# Designing a nanobody against an acyl carrier protein

The target is an acyl carrier protein from Actinomycetes, or possibly one domain of it.

Target sequence: MATENTEPDKADTGPGTDPPPRPPQSHEEKVIAGIWAELLGVPDPPADVSFFQLGGYSLSLMRVGARLQEHFGLVVPIPDLFENVTVEAQAALVEKLFDQQLTELGE

Starting nanobody, numbered sequentially: QVQLQESGGGLEQPGGSLRLSCATSGVGIYIITMGWYRQAPGKQRELVATFPIFRGTEYADFVEGRFTISRDNAKNTVYLQMNGLRPEDTAVYYCHARVVERKDFRPEDYWGQGTQVTVSS

The predicted pose of the binder on its target:
Amino acid sequence: MATENTEPDKADTGPGTDPPPRPPQSHEEKVIAGIWAELLGVPDPPADVSFFQLGGYSLSLMRVGARLQEHFGLVVPIPDLFENVTVEAQAALVEKLFDQQLTELGE
Amino acid sequence: QVQLQESGGGLEQPGGSLRLSCATSGVGIYIITMGWYRQAPGKQRELVATFPIFRGTEYADFVEGRFTISRDNAKNTVYLQMNGLRPEDTAVYYCHARVVERKDFRPEDYWGQGTQVTVSS
Repeated sequence: MATENTEPDKADTGPGTDPPPRPPQSHEEKVIAGIWAELLGVPDPPADVSFFQLGGYSLSLMRVGARLQEHFGLVVPIPDLFENVTVEAQAALVEKLFDQQLTELGE
Repeated sequence: QVQLQESGGGLEQPGGSLRLSCATSGVGIYIITMGWYRQAPGKQRELVATFPIFRGTEYADFVEGRFTISRDNAKNTVYLQMNGLRPEDTAVYYCHARVVERKDFRPEDYWGQGTQVTVSS
């Protein structure tokens, strides 16, 4: 047959991360994504994809925790890091840790 | 508006003492680090002491145990107790705060206007 179909269909995969990746939106998400990009060597990590799916491992996740502590000035418990393995989950964790560890000034 | 108000500077004799204070005010912020820097005429601003929340106090080597930084979290105030003053401690001392704004969790650095410490020679 001389006719070729040059329109490859996108793979209709049902498993895993089929929804389109979400880019980081908040300031803390962008900071966290930058840390991930440096430590993993992955540019522009999506906010909703697991650290481990992007090639991360336990030691590199602990290094992310150390970077978060330096940047945000918070204690980041290791168990919380392992329970919050996307950029968006880590951003939510950081917000929660502020409320737990610091008092918001108000008048 | 984050504002830092220093006080406690002045003229002192060698071997004397001064206590600097700096009150931080604002709405919708978290204070993650407070500290003191100094700048002598013709020199760059340099760290004196810092007090981050997540770890202990840190001092520049030239402090040599003579100064002590402390915080009163209820008053959002940082202090620098300066003992054993020397003429080379003469400088403008600046309060520093690193804060995170609740609205966007962006860290920002704020500085006071400075308080003059003069140690006679």

All structures and binding effects here are inferred by computation, not measured.

## The CDR1 and CDR3 loops

Mutant 1. What do Y30I in CDR1 and P107R in CDR3 do? The starting nanobody cannot be placed reliably on the target, so its contacts are unknown.

Result: Predicted affinity is lower, and the mutant has no dependable pose either. The starting design remains the parent sequence, the best so far and the basis for the next mutant.

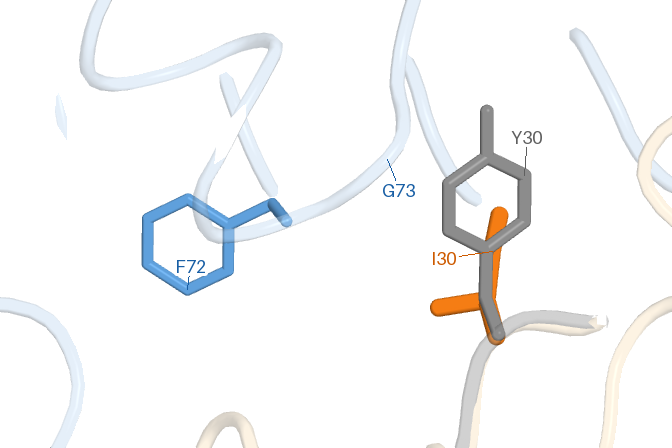
Y30I near target Phe72 and Gly73, with the parent overlaid on the mutant's pose (old side chain gray, new orange, target residues blue). Here and below, any dashes link polar atoms that lie close in one sampled model; some don't hold up in repeat predictions, and the text doesn't count them.

Mutant 2. What if P107R is paired with R106G, shifting an arginine one place along CDR3?

Result: This is a poorer predicted binder. Losing proline and gaining glycine may loosen the loop, though no reliable contacts support this.

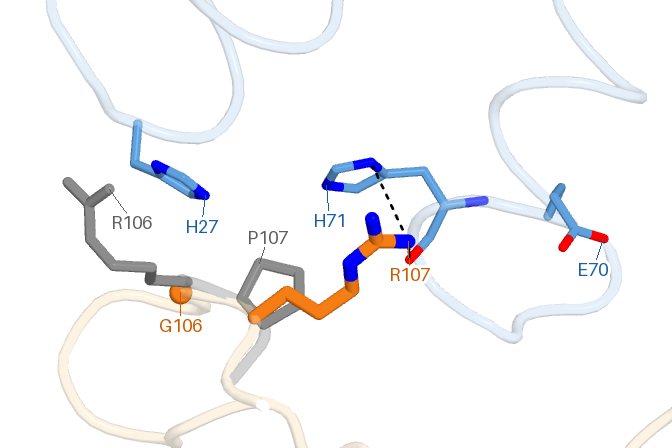
P107R and R106G with target His27, Glu70 and His71.

Mutant 3. How do I29F, adding an aromatic ring to CDR1, and R102K in CDR3 fare?

Result: The pair lowers predicted affinity. Placement is still too uncertain to suggest why.

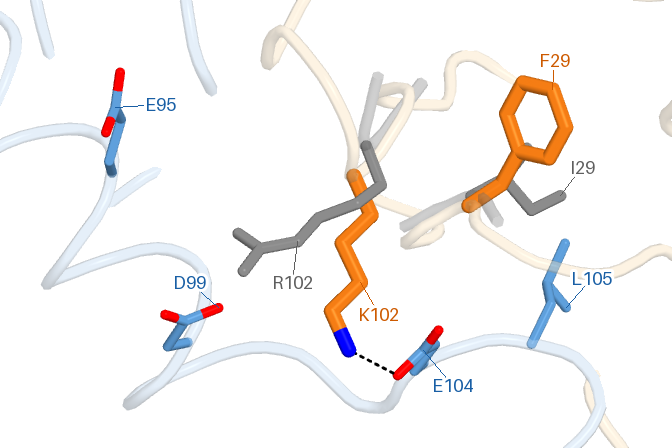
I29F and R102K with target Glu95, Asp99, Glu104 and Leu105.

Mutant 4. What does R102K do alone?

Result: Predicted affinity is again lower, with the pose unresolved. Since lysine keeps the positive charge, arginine's reach or its guanidinium group probably matters.

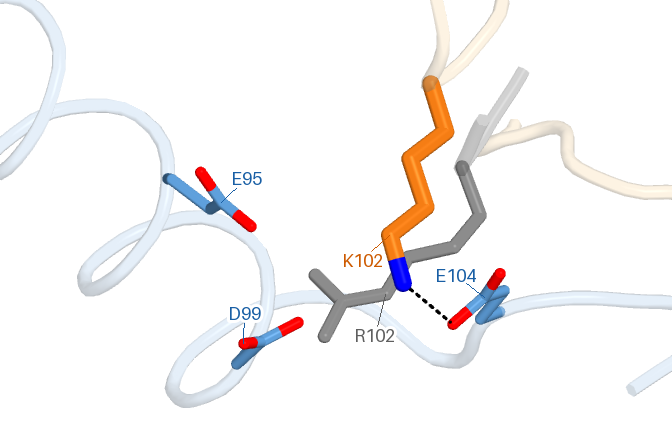
R102K with target Glu95, Asp99 and Glu104.

Mutant 5. What happens when I31Y adds a ring to CDR1 and F105L removes one from CDR3?

Result: The mutant is a poorer predicted binder, with no trustworthy contacts to implicate either mutation.

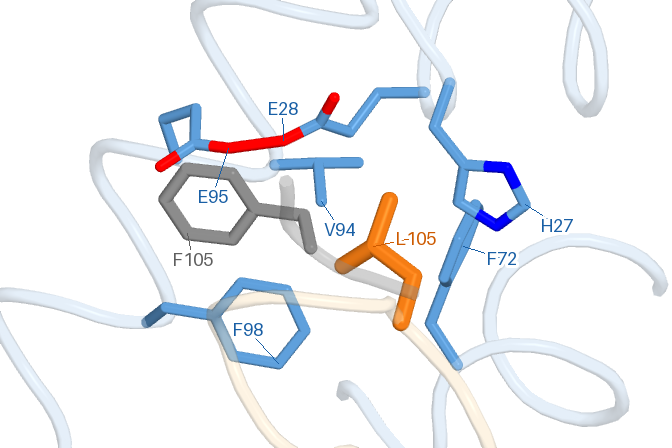
F105L with target Glu28, Phe72 and Phe98.

Mutant 6. What follows from combining R102K with R98D, a charge reversal in CDR3?

Result: Predicted affinity falls, and the pose remains uncertain. R102K is unfavorable alone, so the effect of R98D is unclear.

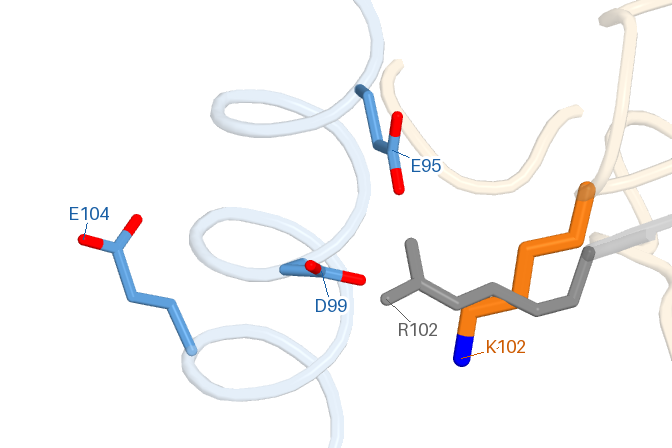
R102K alongside target Glu95, Asp99 and Glu104.

Mutant 7. How does R106G behave with P107Q, which introduces a neutral, polar neighbor?

Result: It too is a poorer predicted binder without a settled pose. As in mutant 2, extra loop flexibility is a possible cause.

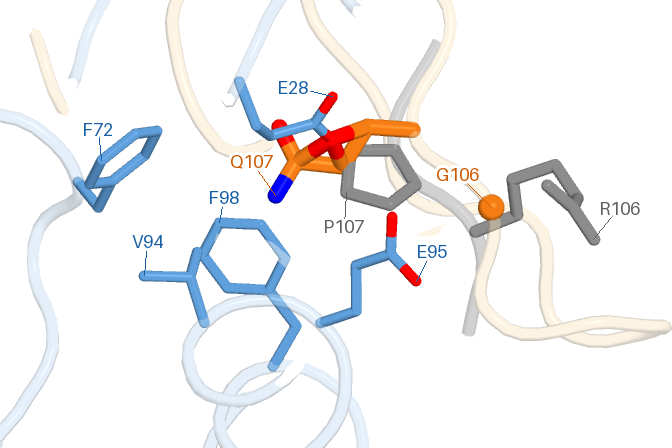
P107Q and R106G with target Glu28, Phe72 and Phe98, the parent overlaid on the mutant's pose.

## CDR2 and its neighboring loops

Mutant 8. What does Y30I do alongside I53Q, which puts a polar amide into CDR2? Neither original residue has known contacts.

Result: Predicted affinity is higher, and this becomes the parent sequence. The nanobody now adopts a credible pose, with its Ile30 against target Gly73, Phe98, Gln101 and Leu102. Binder Gln53 rests on target Gly73 and hydrogen-bonds to its backbone, which an isoleucine side chain cannot do. Both the nonpolar packing and the bond may help, but neither mutation is tested alone.

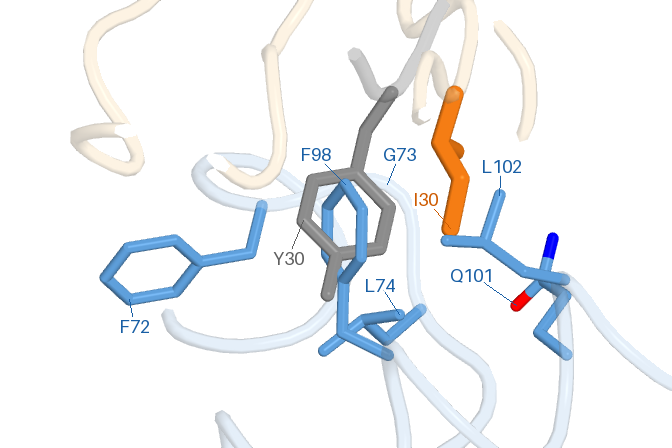
Y30I with target Gly73, Phe98, Gln101 and Leu102, the parent overlaid on the mutant's pose.

Mutant 9. How does this parent respond to R102K and R106G? Binder Arg102 lies against target Phe98 and Asp99, forming a salt bridge with the latter. Binder Arg106 touches and hydrogen-bonds to target His27.

Result: Predicted affinity is far lower, and the pose is no longer reliable. The arginines plausibly anchor CDR3 at separate points.

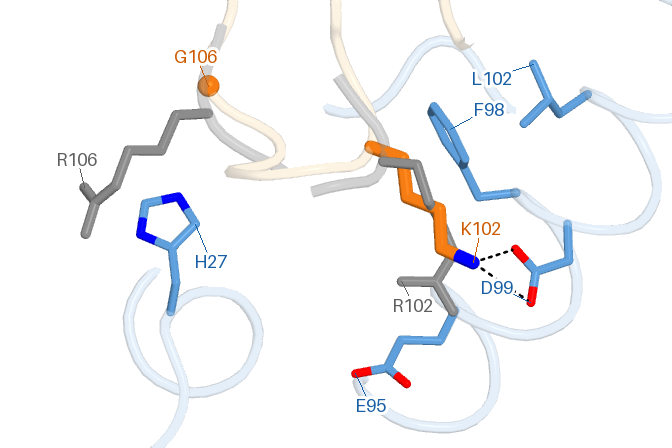
R102K and R106G with target His27, Phe98 and Asp99.

Mutant 10. What is the effect of F105M? Binder Phe105 sits against target Glu28, Phe72, Glu95 and Phe98, while its backbone hydrogen-bonds to target His27.

Result: The mutant is a better predicted binder and is carried forward. Binder Met105 keeps these contacts except the one with target Glu95, and binder Gln53 loses its packing against target Gly73 but keeps the hydrogen bond. No added contact explains the gain; flexible methionine may simply fit beside the target's aromatic rings more easily.

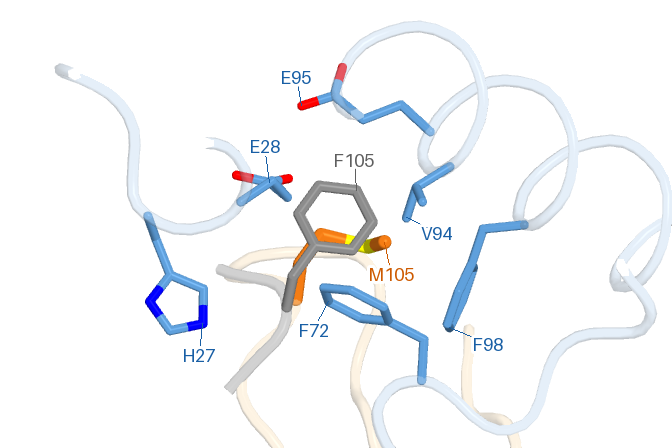
F105M with target His27, Glu28, Phe72, Glu95 and Phe98.

Mutant 11. What if M105F restores the ring while R106G removes the adjacent side chain? Both parent residues hydrogen-bond to target His27, and the methionine also meets target Glu28, Phe72 and Phe98.

Result: This is a far poorer predicted binder that cannot be placed reliably. It differs from mutant 8 only by R106G, so that mutation is enough to unsettle the pose, perhaps by removing arginine's bond to target His27.

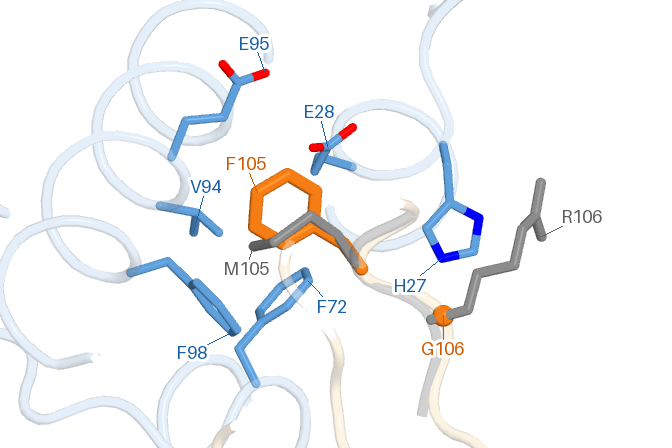
M105F and R106G with target His27, Glu28, Phe72 and Phe98.

Mutant 12. How do I29H and R106S compare with the parent sequence? Binder Ile29 only grazes target Leu102 and Leu105, while binder Arg106 bonds to target His27.

Result: Predicted affinity drops sharply. Binder Ser106 still touches target His27, but without the hydrogen bond, and binder His29 brushes only target Leu102. Elsewhere, binder Ile30 gains contact with target Leu105, and binder Arg102 leaves target Leu102. The missing bond is a likely cause, consistent with R106G, although I29H may contribute.

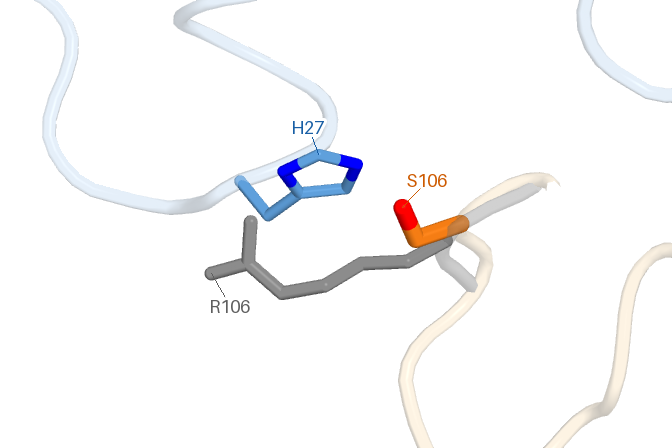
R106S beside target His27.

## The target's Glu95–Leu102 helix and Gly73–Val75 loop

Mutant 13. What comes of M34Q with R102K? Binder Met34 has no persistent target contact. Binder Arg102 now forms salt bridges with target Glu95 and Asp99 and lies along target Phe98 and Leu102.

Result: Predicted affinity is lower. Binder Gln34 makes no lasting contact either, while binder Lys102 keeps the packing but bridges only to target Asp99. Arginine's broader charged group seems better suited to spanning both acids, though M34Q could also disturb the nanobody's fold.

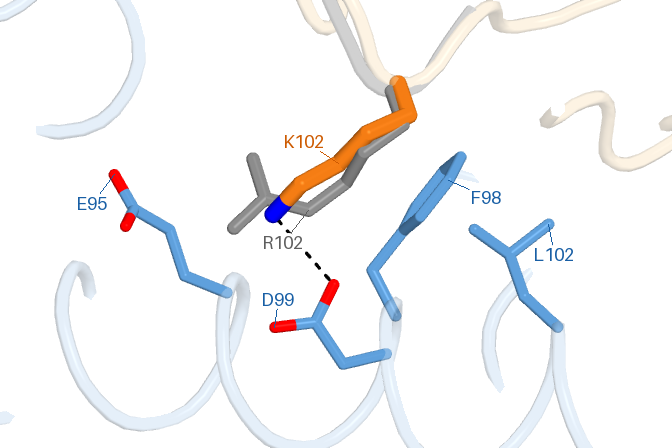
R102K with target Glu95, Phe98, Asp99 and Leu102.

Mutant 14. What do the smaller side chains of Q53T and F54L do in CDR2? Binder Gln53 bonds to the backbone of target Gly73, and binder Phe54 covers target Gln69, Gly73, Leu74 and Val75.

Result: The pair makes a much poorer predicted binder with no dependable pose. Threonine may be too short for the bond, and leucine may cover the loop less well, but their effects cannot be separated.

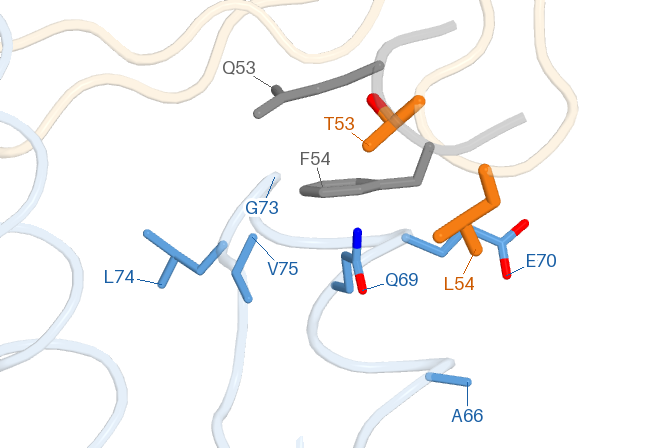
Q53T and F54L with target Gln69, Gly73, Leu74 and Val75.

Mutant 15. What about I29R with D104N, which together make the nanobody more positive? Binder Ile29 lightly touches target Leu102 and Leu105, and binder Asp104 just reaches target His27.

Result: Predicted affinity is much lower, and placement becomes uncertain. Such faint original contacts do not explain the loss, although arginine may be poorly suited beside the target's leucines.

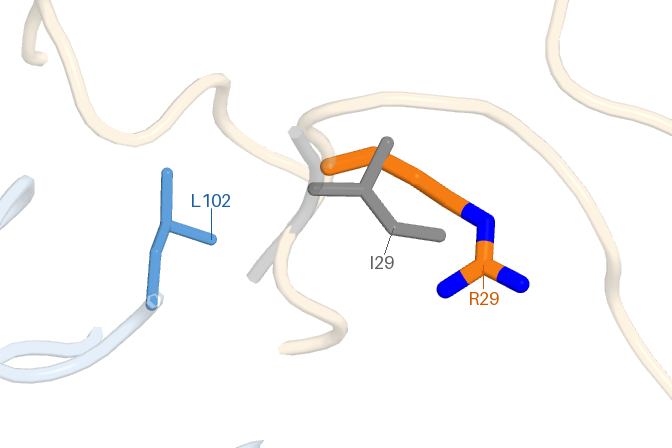
I29R near target Leu102, the mutant overlaid on the parent's pose.

Mutant 16. How does F54L fare with R102Y? Binder Phe54 covers the loop around target Gly73, and binder Arg102 pairs with target Glu95 and Asp99.

Result: The mutant is a far poorer predicted binder, again lacking a reliable pose. Tyrosine cannot replace the salt bridges, but F54L, shared with mutant 14, may also be responsible.

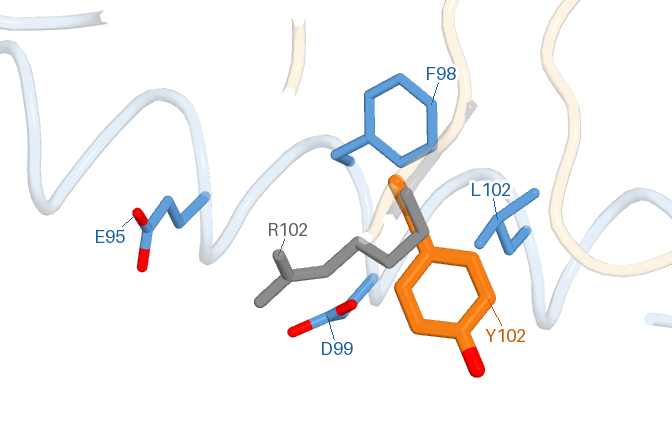
R102Y with target Glu95, Phe98, Asp99 and Leu102, the mutant overlaid on the parent's pose.

Mutant 17. What happens when D104N is paired with G28R? Binder Gly28 skims target Phe98 and Leu102, and binder Asp104 has only a glancing contact with target His27.

Result: Predicted affinity is higher, and both mutations are kept. Binder Arg28 forms a salt bridge with target Asp99 and leans on target Leu102, while binder Asn104 still only grazes target His27. Binder Arg102 trades packing against target Leu102 for packing against target Glu95. The new salt bridge is a plausible reason, though removing a negative charge near this acidic surface could help too.

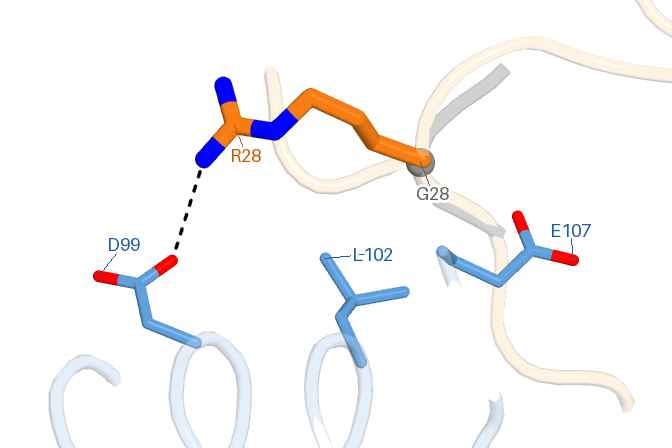
G28R with target Asp99, Leu102 and Glu107.

## The whole interface

Mutant 17 is the best design overall, carrying G28R, Y30I, I53Q, D104N and F105M. Its predicted affinity is far higher than that of the starting nanobody, and its interface is modelled with moderate confidence.

Final sequence: QVQLQESGGGLEQPGGSLRLSCATSGVRIIIITMGWYRQAPGKQRELVATFPQFRGTEYADFVEGRFTISRDNAKNTVYLQMNGLRPEDTAVYYCHARVVERKNMRPEDYWGQGTQVTVSS

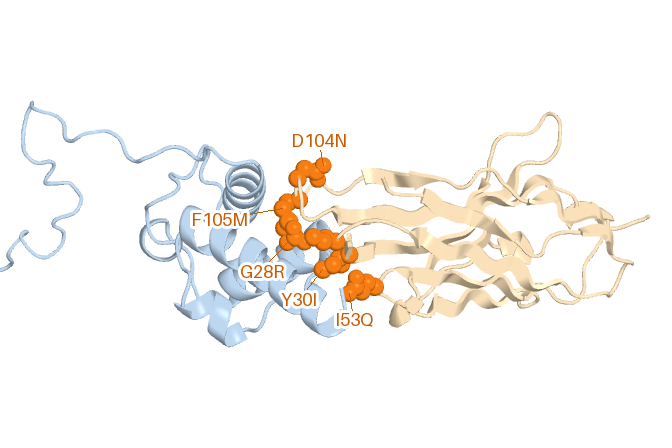
The final complex, with the target pale blue, the binder pale orange and side chains that differ from the start as orange spheres.

The predictions favor nonpolar side chains over target Phe72 and Phe98, supplied by binder Ile30, Ile32, Val100 and Met105, with methionine preferred to phenylalanine at 105. Along the target's Gly73–Val75 loop, they favor a side chain that can hydrogen-bond to the backbone at binder position 53 and an aromatic ring at 54.

Around this center, they favor arginines with specific partners: binder Arg28 with target Asp99, binder Arg55 with target Glu70, binder Arg102 with target Glu95 and Asp99, and binder Arg106 with target His27. Binder Pro107 adds packing against target His71.

They argue most directly against replacing binder Arg102, even with lysine, or shortening binder Arg106. Paired mutations also caution against leucine at binder position 54 and against replacing binder Ile29 or Pro107. Added positive charge alone is not enough: it appears to suit this target where it can reach an acidic partner.